# Nanobody variants against protein-N(Pi)-phosphohistidine--sugar phosphotransferase

The target is protein-N(Pi)-phosphohistidine--sugar phosphotransferase.

Target sequence: MFGFKKKSKSVKLNAIASGQLISITAVADDVFAQKMMGDGFAVEPNDGEITAPTAGKIESVADTKHAIMMTTTDGLEIMLHLGLDTVKLKGAPFETHVKVGDTVALGDPLVTMDLEAIQAADKKTTVMTVVTNMDDVEKMDVIPNQMVTKNDAVATVTVQSK

Starting nanobody, numbered sequentially along its chain: QVQLQESGGGLVQPGGSLRLSCAASGFTGRVVRSSWVRQAPGEGREWVSDIRGRGGRTYYADSVKGRFTIARDNVKNTLYLLMDSLKSDDTAVYYCARLEFDERYLVIRLYWGQGTQVTVSS

A model of the two together, with the target as the first chain:
Amino acid sequence: MFGFKKKSKSVKLNAIASGQLISITAVADDVFAQKMMGDGFAVEPNDGEITAPTAGKIESVADTKHAIMMTTTDGLEIMLHLGLDTVKLKGAPFETHVKVGDTVALGDPLVTMDLEAIQAADKKTTVMTVVTNMDDVEKMDVIPNQMVTKNDAVATVTVQSK
Amino acid sequence: QVQLQESGGGLVQPGGSLRLSCAASGFTGRVVRSSWVRQAPGEGREWVSDIRGRGGRTYYADSVKGRFTIARDNVKNTLYLLMDSLKSDDTAVYYCARLEFDERYLVIRLYWGQGTQVTVSS
């Protein structure tokens, strides 16, 4: 009779840095902690190598190098935000390895953060991975807080069917 | 400069209704989220409601779901909170908050209004 299809697409997201995975609600910035930019997760990094959480396309890189927007083939819009208030450092602690228009694979190098320089400037090094188009998300599951590496999948995002 | 001005507060009886407005001007980037937040005397701020994204999806705290309605008018650049079935627990100063995202610089700014008092007298 009718074919009944209930198909949801899931996207796995890796941590973008090695370190302590924390809930986005524990980030020391109310905009992120209250999920005002979207849902996601954060890492308190123990090294400055930042890598792609999934395959996708680089849509923008901030002039101050502290943030990257990317899209996945499944239509997720992801902000990678490197540190808190680090826009004020005007790019000094960041070396970017990608440009707008690049296609990246899971784990590709994106940015080298100078963690010591950021800390010396009295800024937090917390890195955030935020899905900004939550209207297109059915649910997001993040694993419990723990030490992770950038090779670890830490979230599963279920994309709504159109 | 960004300006946010709330209005529409006042004294109402339990079960009554109010409409709050928040007129805004001066944004240079896109407003990606607009929120109502309230603060009762001696308490911290409590999130009430959001309207988000281009699609304008609405979200509500459990304490107000079914009684309050958030809406926006993008032509007038005004945010509304329609409050029905008001209870004494709804007594608070109500603040408008607007999140601006400048996509060119990937800069995020959160702006607050000065608040409008809502008092539900028993």

All structures and changes in binding described here are predicted, not measured.

## Arginine 33 to lysine, glycine 55 to alanine

Changing the binder's arginine 33 to lysine and glycine 55 to alanine is predicted to make it bind worse than its parent, the best design so far. Arg33 in CDR1 lies against target Met36 and hydrogen-bonds to the backbone of Lys35 and Met36, while Gly55 in CDR2 grazes target Asp135. The shorter lysine may miss those bonds, but the variant cannot be placed reliably. The parent stays.

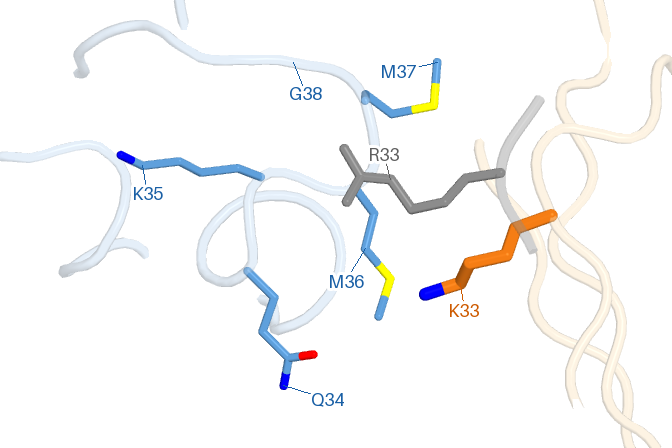
Arginine 33 to lysine near target Lys35 and Met36, with the old side chain gray, the new one orange and target residues blue. The close-ups each come from a single predicted structure, whose polar contacts are dashed; some don't hold up in repeat predictions, and the text doesn't count them.

## Serine 35 to phenylalanine, leucine 106 to arginine

Serine 35 to phenylalanine with leucine 106 to arginine is predicted to weaken binding greatly. Ser35 in CDR1 only brushes target Met36, whereas Leu106 in CDR3 nestles among target Ala62, Ala67, Ile68 and Met69. That nonpolar patch probably suits a charged arginine poorly, although no dependable structure shows this. Both edits are dropped.

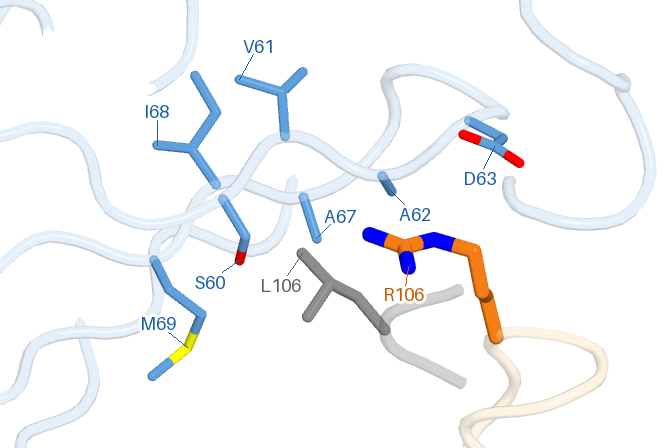
Leucine 106 to arginine, overlaid on the parent's pose, near target Ala62, Ala67, Ile68 and Met69.

## Arginine 52 to tyrosine, leucine 99 to phenylalanine

With arginine 52 to tyrosine and leucine 99 to phenylalanine, the modelled binder underperforms the parent, which is retained. Arg52 in CDR2 just reaches target Asp135, and Leu99 in CDR3 rests on target Val31, Met36 and Met37. The new pose is uncertain. A rigid ring may crowd this patch, or losing a positive charge near the aspartate may matter.

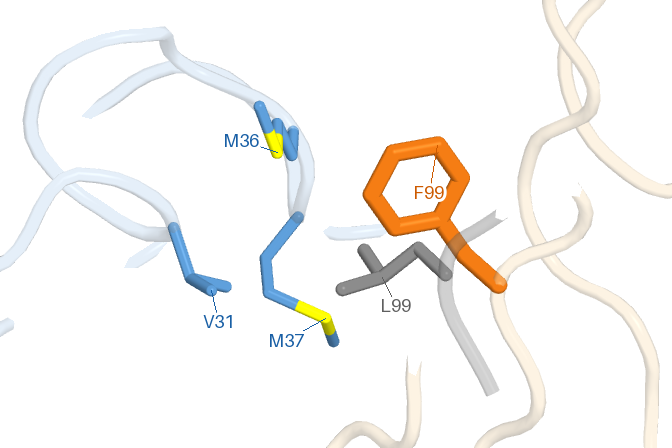
Leucine 99 to phenylalanine beside target Val31, Met36 and Met37.

## Glycine 55 to arginine, isoleucine 108 to methionine

Glycine 55 to arginine with isoleucine 108 to methionine leaves predicted binding about the same. Arg55, like glycine, scarcely meets target Asp135. In CDR3, Met108 keeps isoleucine's contacts with target Val31 and Met37 but loses Phe32 and Met79, and binder Leu99 parts from target Val31 and Met37. Binder Arg104 gains packing, a salt bridge and a backbone hydrogen bond with target Asp63, perhaps offsetting those losses. Neither edit is kept.

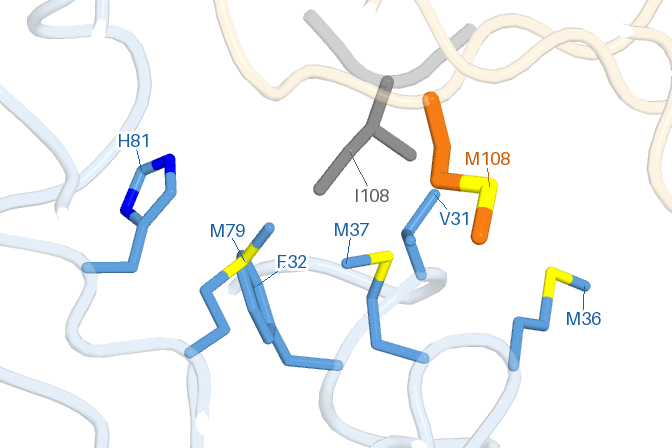
Isoleucine 108 to methionine among target Val31, Phe32, Met37 and Met79.

## Arginine 57 to leucine, leucine 99 to isoleucine

Arginine 57 to leucine with leucine 99 to isoleucine is computed to weaken binding, so the parent stands. Leucine cannot replace the salt bridge from Arg57 in CDR2 to target Asp135. Isoleucine branches closer to the backbone than Leu99 and may fit target Val31, Met36 and Met37 less well. Without a trustworthy pose, both explanations remain tentative.

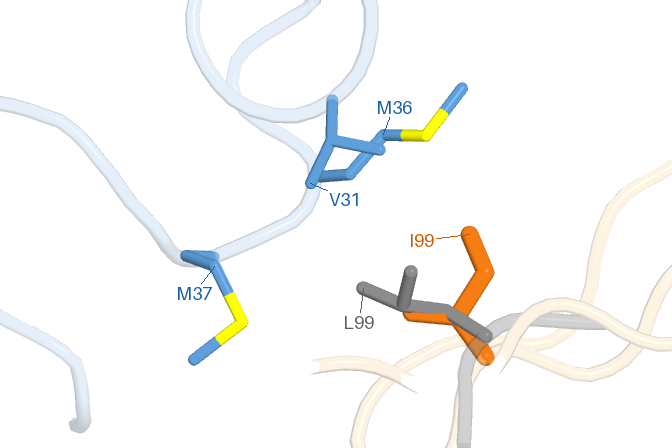
Leucine 99 to isoleucine beside target Val31, Met36 and Met37.

## Leucine 106 to glycine, isoleucine 108 to leucine

With leucine 106 to glycine and isoleucine 108 to leucine, the binder is predicted to fall far below the parent. Glycine removes the side chain covering target Ala62, Ala67, Ile68 and Met69, while Leu108 reshapes the one facing target Val31, Phe32, Met37 and Met79. Lost hydrophobic packing is a plausible cause, though the variant's contacts are unresolved. Both edits are discarded.

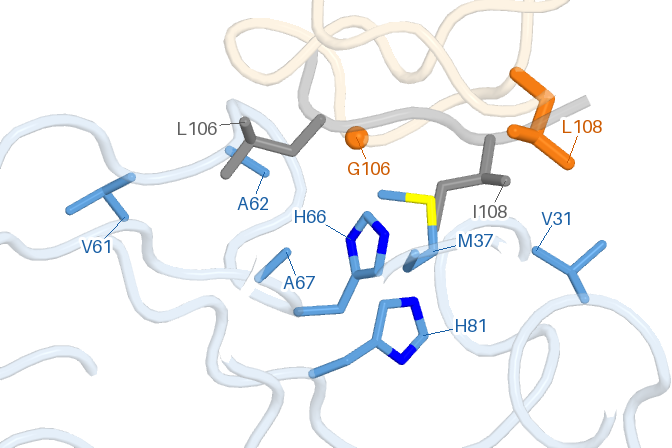
Leucine 106 to glycine and isoleucine 108 to leucine near target Val31, Met37, Ala62 and Ala67.

## Arginine 52 to serine, phenylalanine 101 to glutamate

Arginine 52 to serine with phenylalanine 101 to glutamate is expected to make the nanobody bind worse. Phe101 in CDR3 lies on target Met37 and Met79, an oily surface where burying a carboxylate would likely be costly. Serine also removes a positive charge near target Asp135. No reliable complex emerges, and the parent is unchanged.

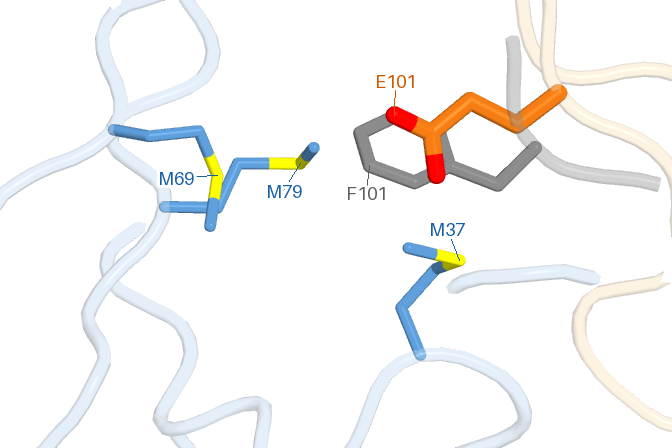
Phenylalanine 101 to glutamate beside target Met37, Met69 and Met79.

## Serine 35 to tyrosine, arginine 57 to histidine

Serine 35 to tyrosine with arginine 57 to histidine is predicted to weaken binding. Histidine, shorter and mostly neutral, is unlikely to preserve the salt bridge to target Asp135, and tyrosine adds bulk where serine skims target Met36. The variant's placement is too uncertain to check either idea, and neither edit is adopted.

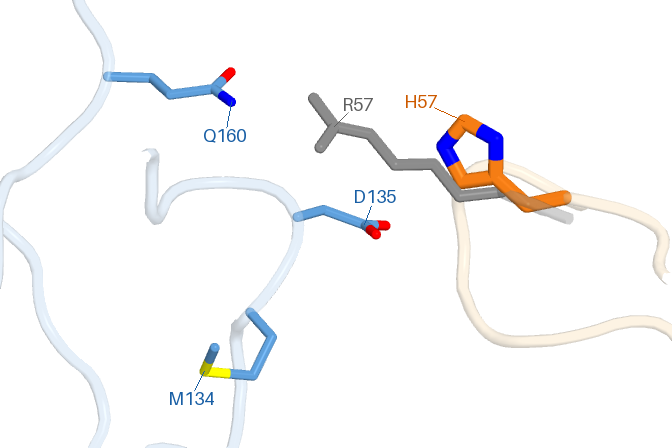
Arginine 57 to histidine near target Met134, Asp135 and Gln160.

## Arginine 57 to histidine, phenylalanine 101 to tryptophan

With arginine 57 to histidine and phenylalanine 101 to tryptophan, the modelled binder trails the parent and is set aside. The salt bridge to target Asp135 is again at risk, and the larger indole may fit target Met37 and Met79 poorly. This step also yields no convincing pose, so the cause stays open.

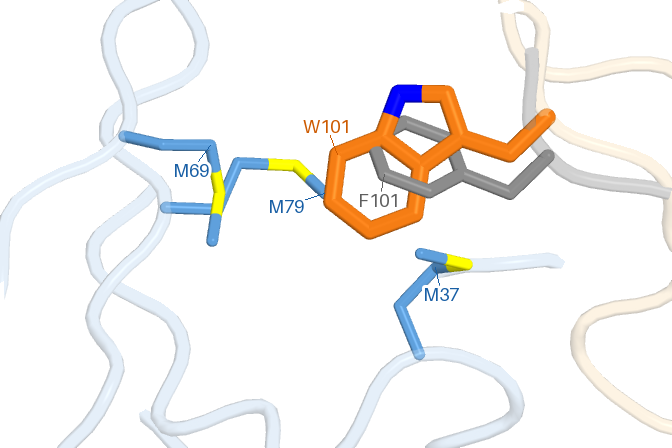
Phenylalanine 101 to tryptophan beside target Met37, Met69 and Met79.

## Glycine 55 to threonine, tyrosine 105 to aspartate

Glycine 55 to threonine with tyrosine 105 to aspartate is predicted to make the nanobody bind better. Thr55, which offers a hydroxyl, touches and hydrogen-bonds to target Asp135, and binder Arg52 gains a salt bridge there. In CDR3, Asp105 gives up tyrosine's packing against target Asp63 and only grazes Ala62, Thr64 and His66, while binder Leu106 adds contact with target Val61. The richer polar network may explain the gain, but the edits are not separated. This variant becomes the parent.

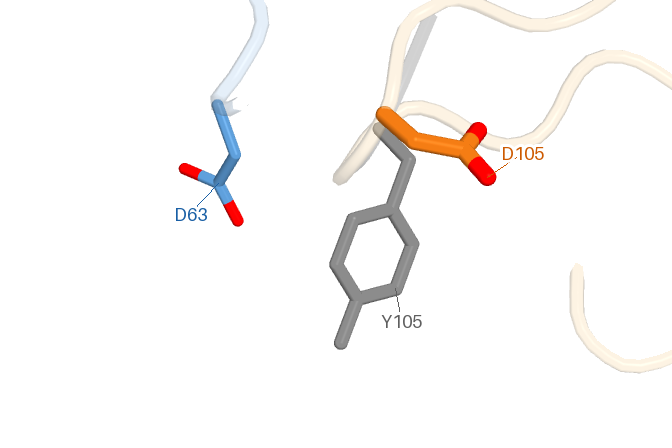
Tyrosine 105 to aspartate beside target Asp63.

## Arginine 57 to lysine, isoleucine 108 to proline

Arginine 57 to lysine with isoleucine 108 to proline is computed to strengthen binding. Like Arg57 in the current parent, Lys57 is positive, leans on target Asp135 and hydrogen-bonds to its backbone. Pro108 keeps target Phe32 and Met37 and trades Met79 for Val31. Binder Arg104 gains a backbone hydrogen bond with target Asp63, as binder Leu106 loses one to target His66. Proline may stiffen CDR3 in a suitable shape. Both edits carry forward.

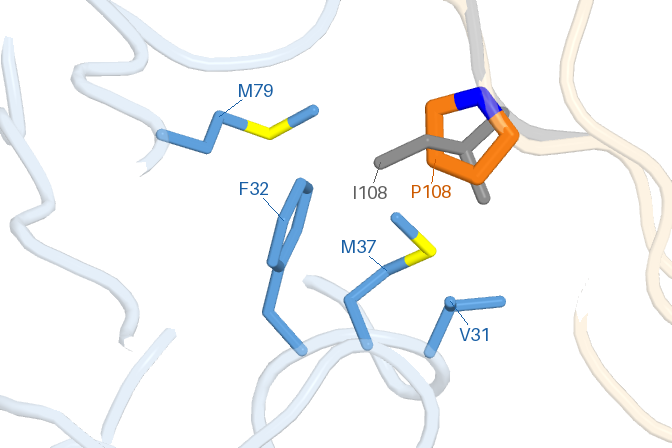
Isoleucine 108 to proline among target Val31, Phe32, Met37 and Met79.

## Arginine 33 to tyrosine, arginine 104 to tyrosine

With arginine 33 to tyrosine and arginine 104 to tyrosine, predicted binding falls far short of the parent's. Tyr33 still rests on target Met36, and Tyr104 in CDR3 keeps the backbone bond with target Asp63, so the contacts do not explain the drop. Removing two positive charges may reduce attraction to the site's aspartates. The parent stays.

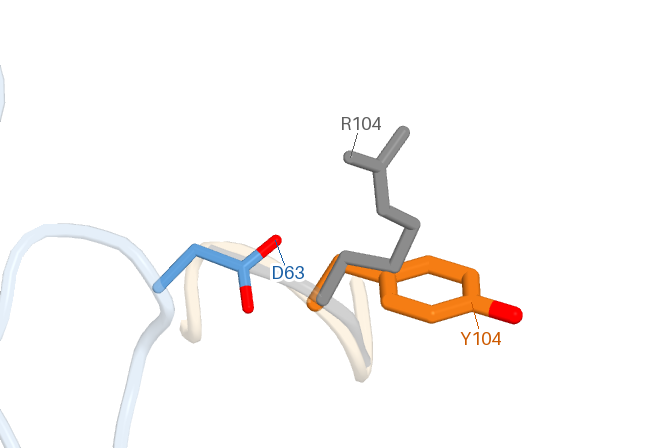
Arginine 104 to tyrosine beside target Asp63.

## Tyrosine 59 to asparagine, valine 107 to proline

Tyrosine 59 to asparagine with valine 107 to proline is expected to make binding much worse. Tyr59 in CDR2 hydrogen-bonds to target Asp135, and Val107 in CDR3 sits against target Val87. Asparagine may be too short for that bond, and proline beside binder Pro108 may distort the loop. The variant has no reliable pose and is not kept.

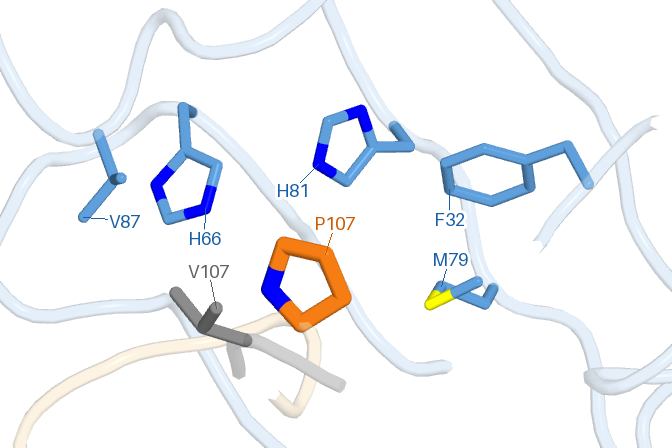
Valine 107 to proline near target His66, His81 and Val87.

## Threonine 55 to histidine, arginine 104 to asparagine

Threonine 55 to histidine with arginine 104 to asparagine is predicted to weaken binding. His55 loses threonine's hold on target Asp135 and finds no lasting contact, and binder Arg52 loses its salt bridge there. Asn104 retains the backbone bond with target Asp63 but lacks a charge. The losses suggest that a small hydroxyl-bearing residue suits position 55. Both edits are dropped.

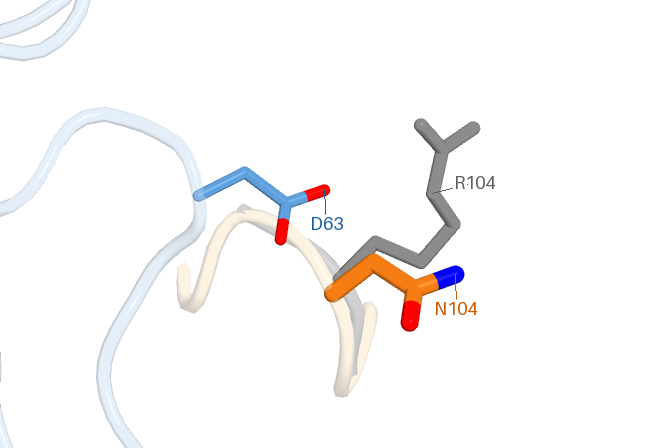
Arginine 104 to asparagine beside target Asp63.

## Arginine 104 to tyrosine, leucine 110 to isoleucine

With arginine 104 to tyrosine and leucine 110 to isoleucine, the modelled binder greatly underperforms the parent, which is retained. Tyr104 preserves the backbone bond with target Asp63. Ile110 in CDR3 keeps target Met36 but loses Val31, and binder Leu106 parts from target Ile68. Thinner packing may contribute, and the recurring decline when Arg104 is replaced suggests that its side chain matters.

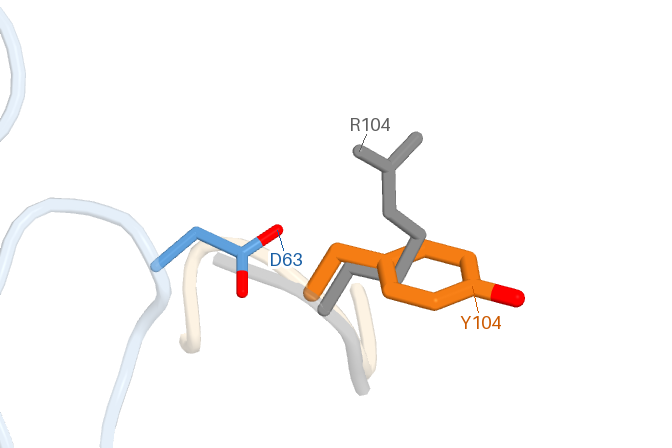
Arginine 104 to tyrosine next to target Asp63.

## Lysine 57 to histidine, valine 107 to tyrosine

Lysine 57 to histidine with valine 107 to tyrosine makes predicted binding worse. His57 still touches target Asp135 but no longer bonds to its backbone, and binder Tyr59 also loses its hydrogen bond to that residue. Tyr107 stays on target Val87, and binder Trp47 gains contact with target Met36. The lost bonds seem to outweigh the added packing, and the parent stands.

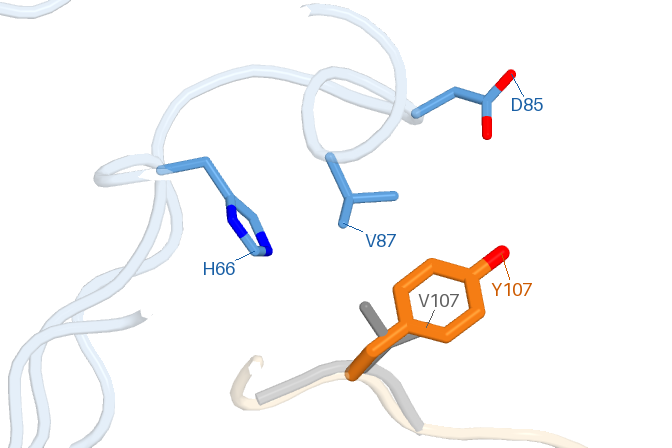
Valine 107 to tyrosine near target His66, Asp85 and Val87.

## Phenylalanine 101 to leucine, leucine 106 to threonine

Phenylalanine 101 to leucine with leucine 106 to threonine is computed to weaken binding sharply. In the parent, Phe101 covers target Met37, Met69 and Met79, and Leu106 covers target Ala62, Ala67, Ile68 and Met69. Two smaller side chains, one polar, probably leave this surface underfilled, though the new arrangement is uncertain. Neither edit is kept.

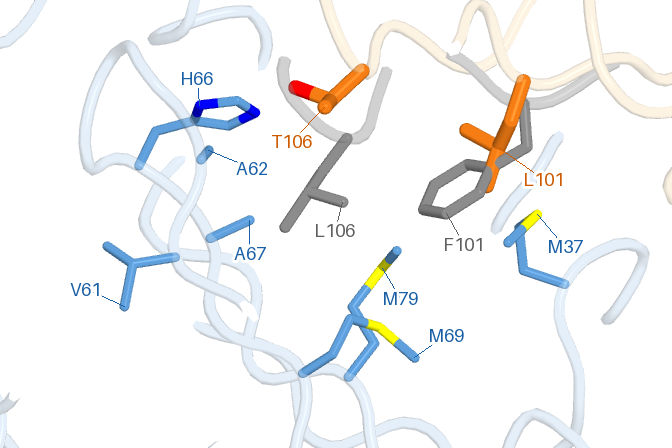
Leucine 106 to threonine and phenylalanine 101 to leucine, overlaid on the parent's pose, near target Met37, Ala67, Met69 and Met79.

## Glutamate 100 to aspartate, aspartate 105 to tyrosine

With glutamate 100 to aspartate and aspartate 105 to tyrosine, the binder is predicted to outbind the parent. Position 100 in CDR3 has no persistent target contact with either side chain. Tyr105 keeps its backbone hydrogen bond to target His66 and adds packing against Asp63 and Thr64, while binder Arg104 also settles against target Asp63. Replacing a negative charge near that aspartate with a ring plausibly helps, although Asp100 could act indirectly. Both edits are kept.

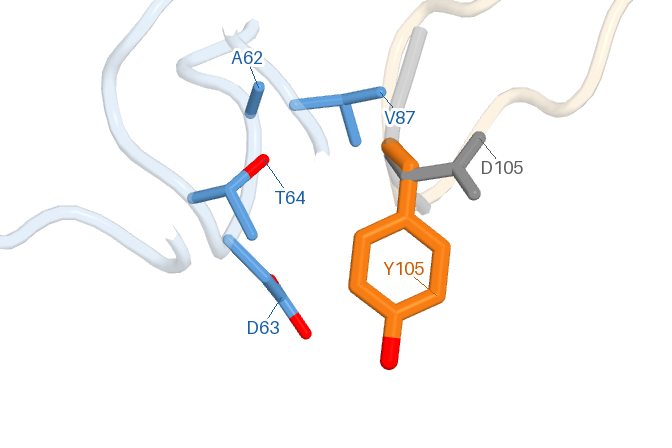
Aspartate 105 to tyrosine near target Ala62, Asp63 and Thr64.

## The resulting design

The last step gives the best design overall, predicted to bind far better than the start. It carries Thr55, Lys57, Asp100 and Pro108, with position 105 back at tyrosine.

Final sequence: QVQLQESGGGLVQPGGSLRLSCAASGFTGRVVRSSWVRQAPGEGREWVSDIRGRTGKTYYADSVKGRFTIARDNVKNTLYLLMDSLKSDDTAVYYCARLDFDERYLVPRLYWGQGTQVTVSS

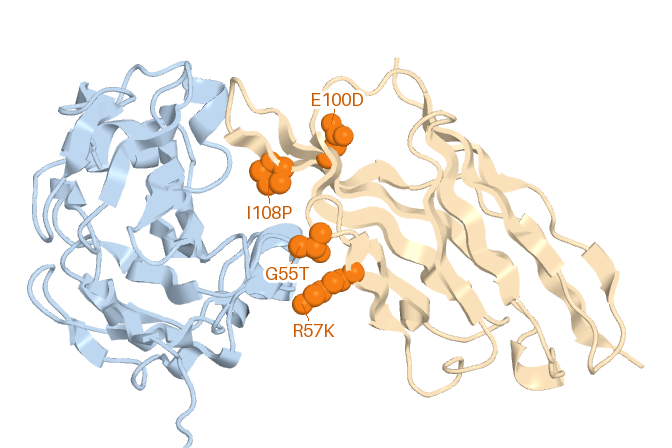
The whole final complex, with the target pale blue, the binder pale orange and side chains that differ from the start as orange spheres.

## What this target wants from a binder

The predictions favor a hydrophobic CDR3 face on the target's methionine-rich surface. Binder Leu99, Pro108 and Leu110 share the patch formed by target Val31, Phe32, Met36 and Met37. The ring of binder Phe101 spans target Met37 and Met79, binder Leu106 fills the patch around target Ala67 and Met69, and binder Val107 meets target Val87.

Around this core, they favor positive charges and hydrogen-bond donors. Binder Arg52, Thr55, Lys57 and Tyr59 surround target Asp135, and binder Arg54 pairs with target Asp136. Binder Arg104 forms a salt bridge with target Asp63, against which the binder's aromatic Tyr105 also rests, while binder Arg33 bonds to the backbone of target Met36.

Because the edits come in pairs, single-position preferences remain inferences. With that limit, the predictions favor avoiding charged or smaller residues at binder positions 101 and 106, tryptophan at 101, reshaped side chains at 99 and 110, bulky rings at 35, proline or tyrosine at 107, and the loss of positive charges or donors facing the target's aspartates.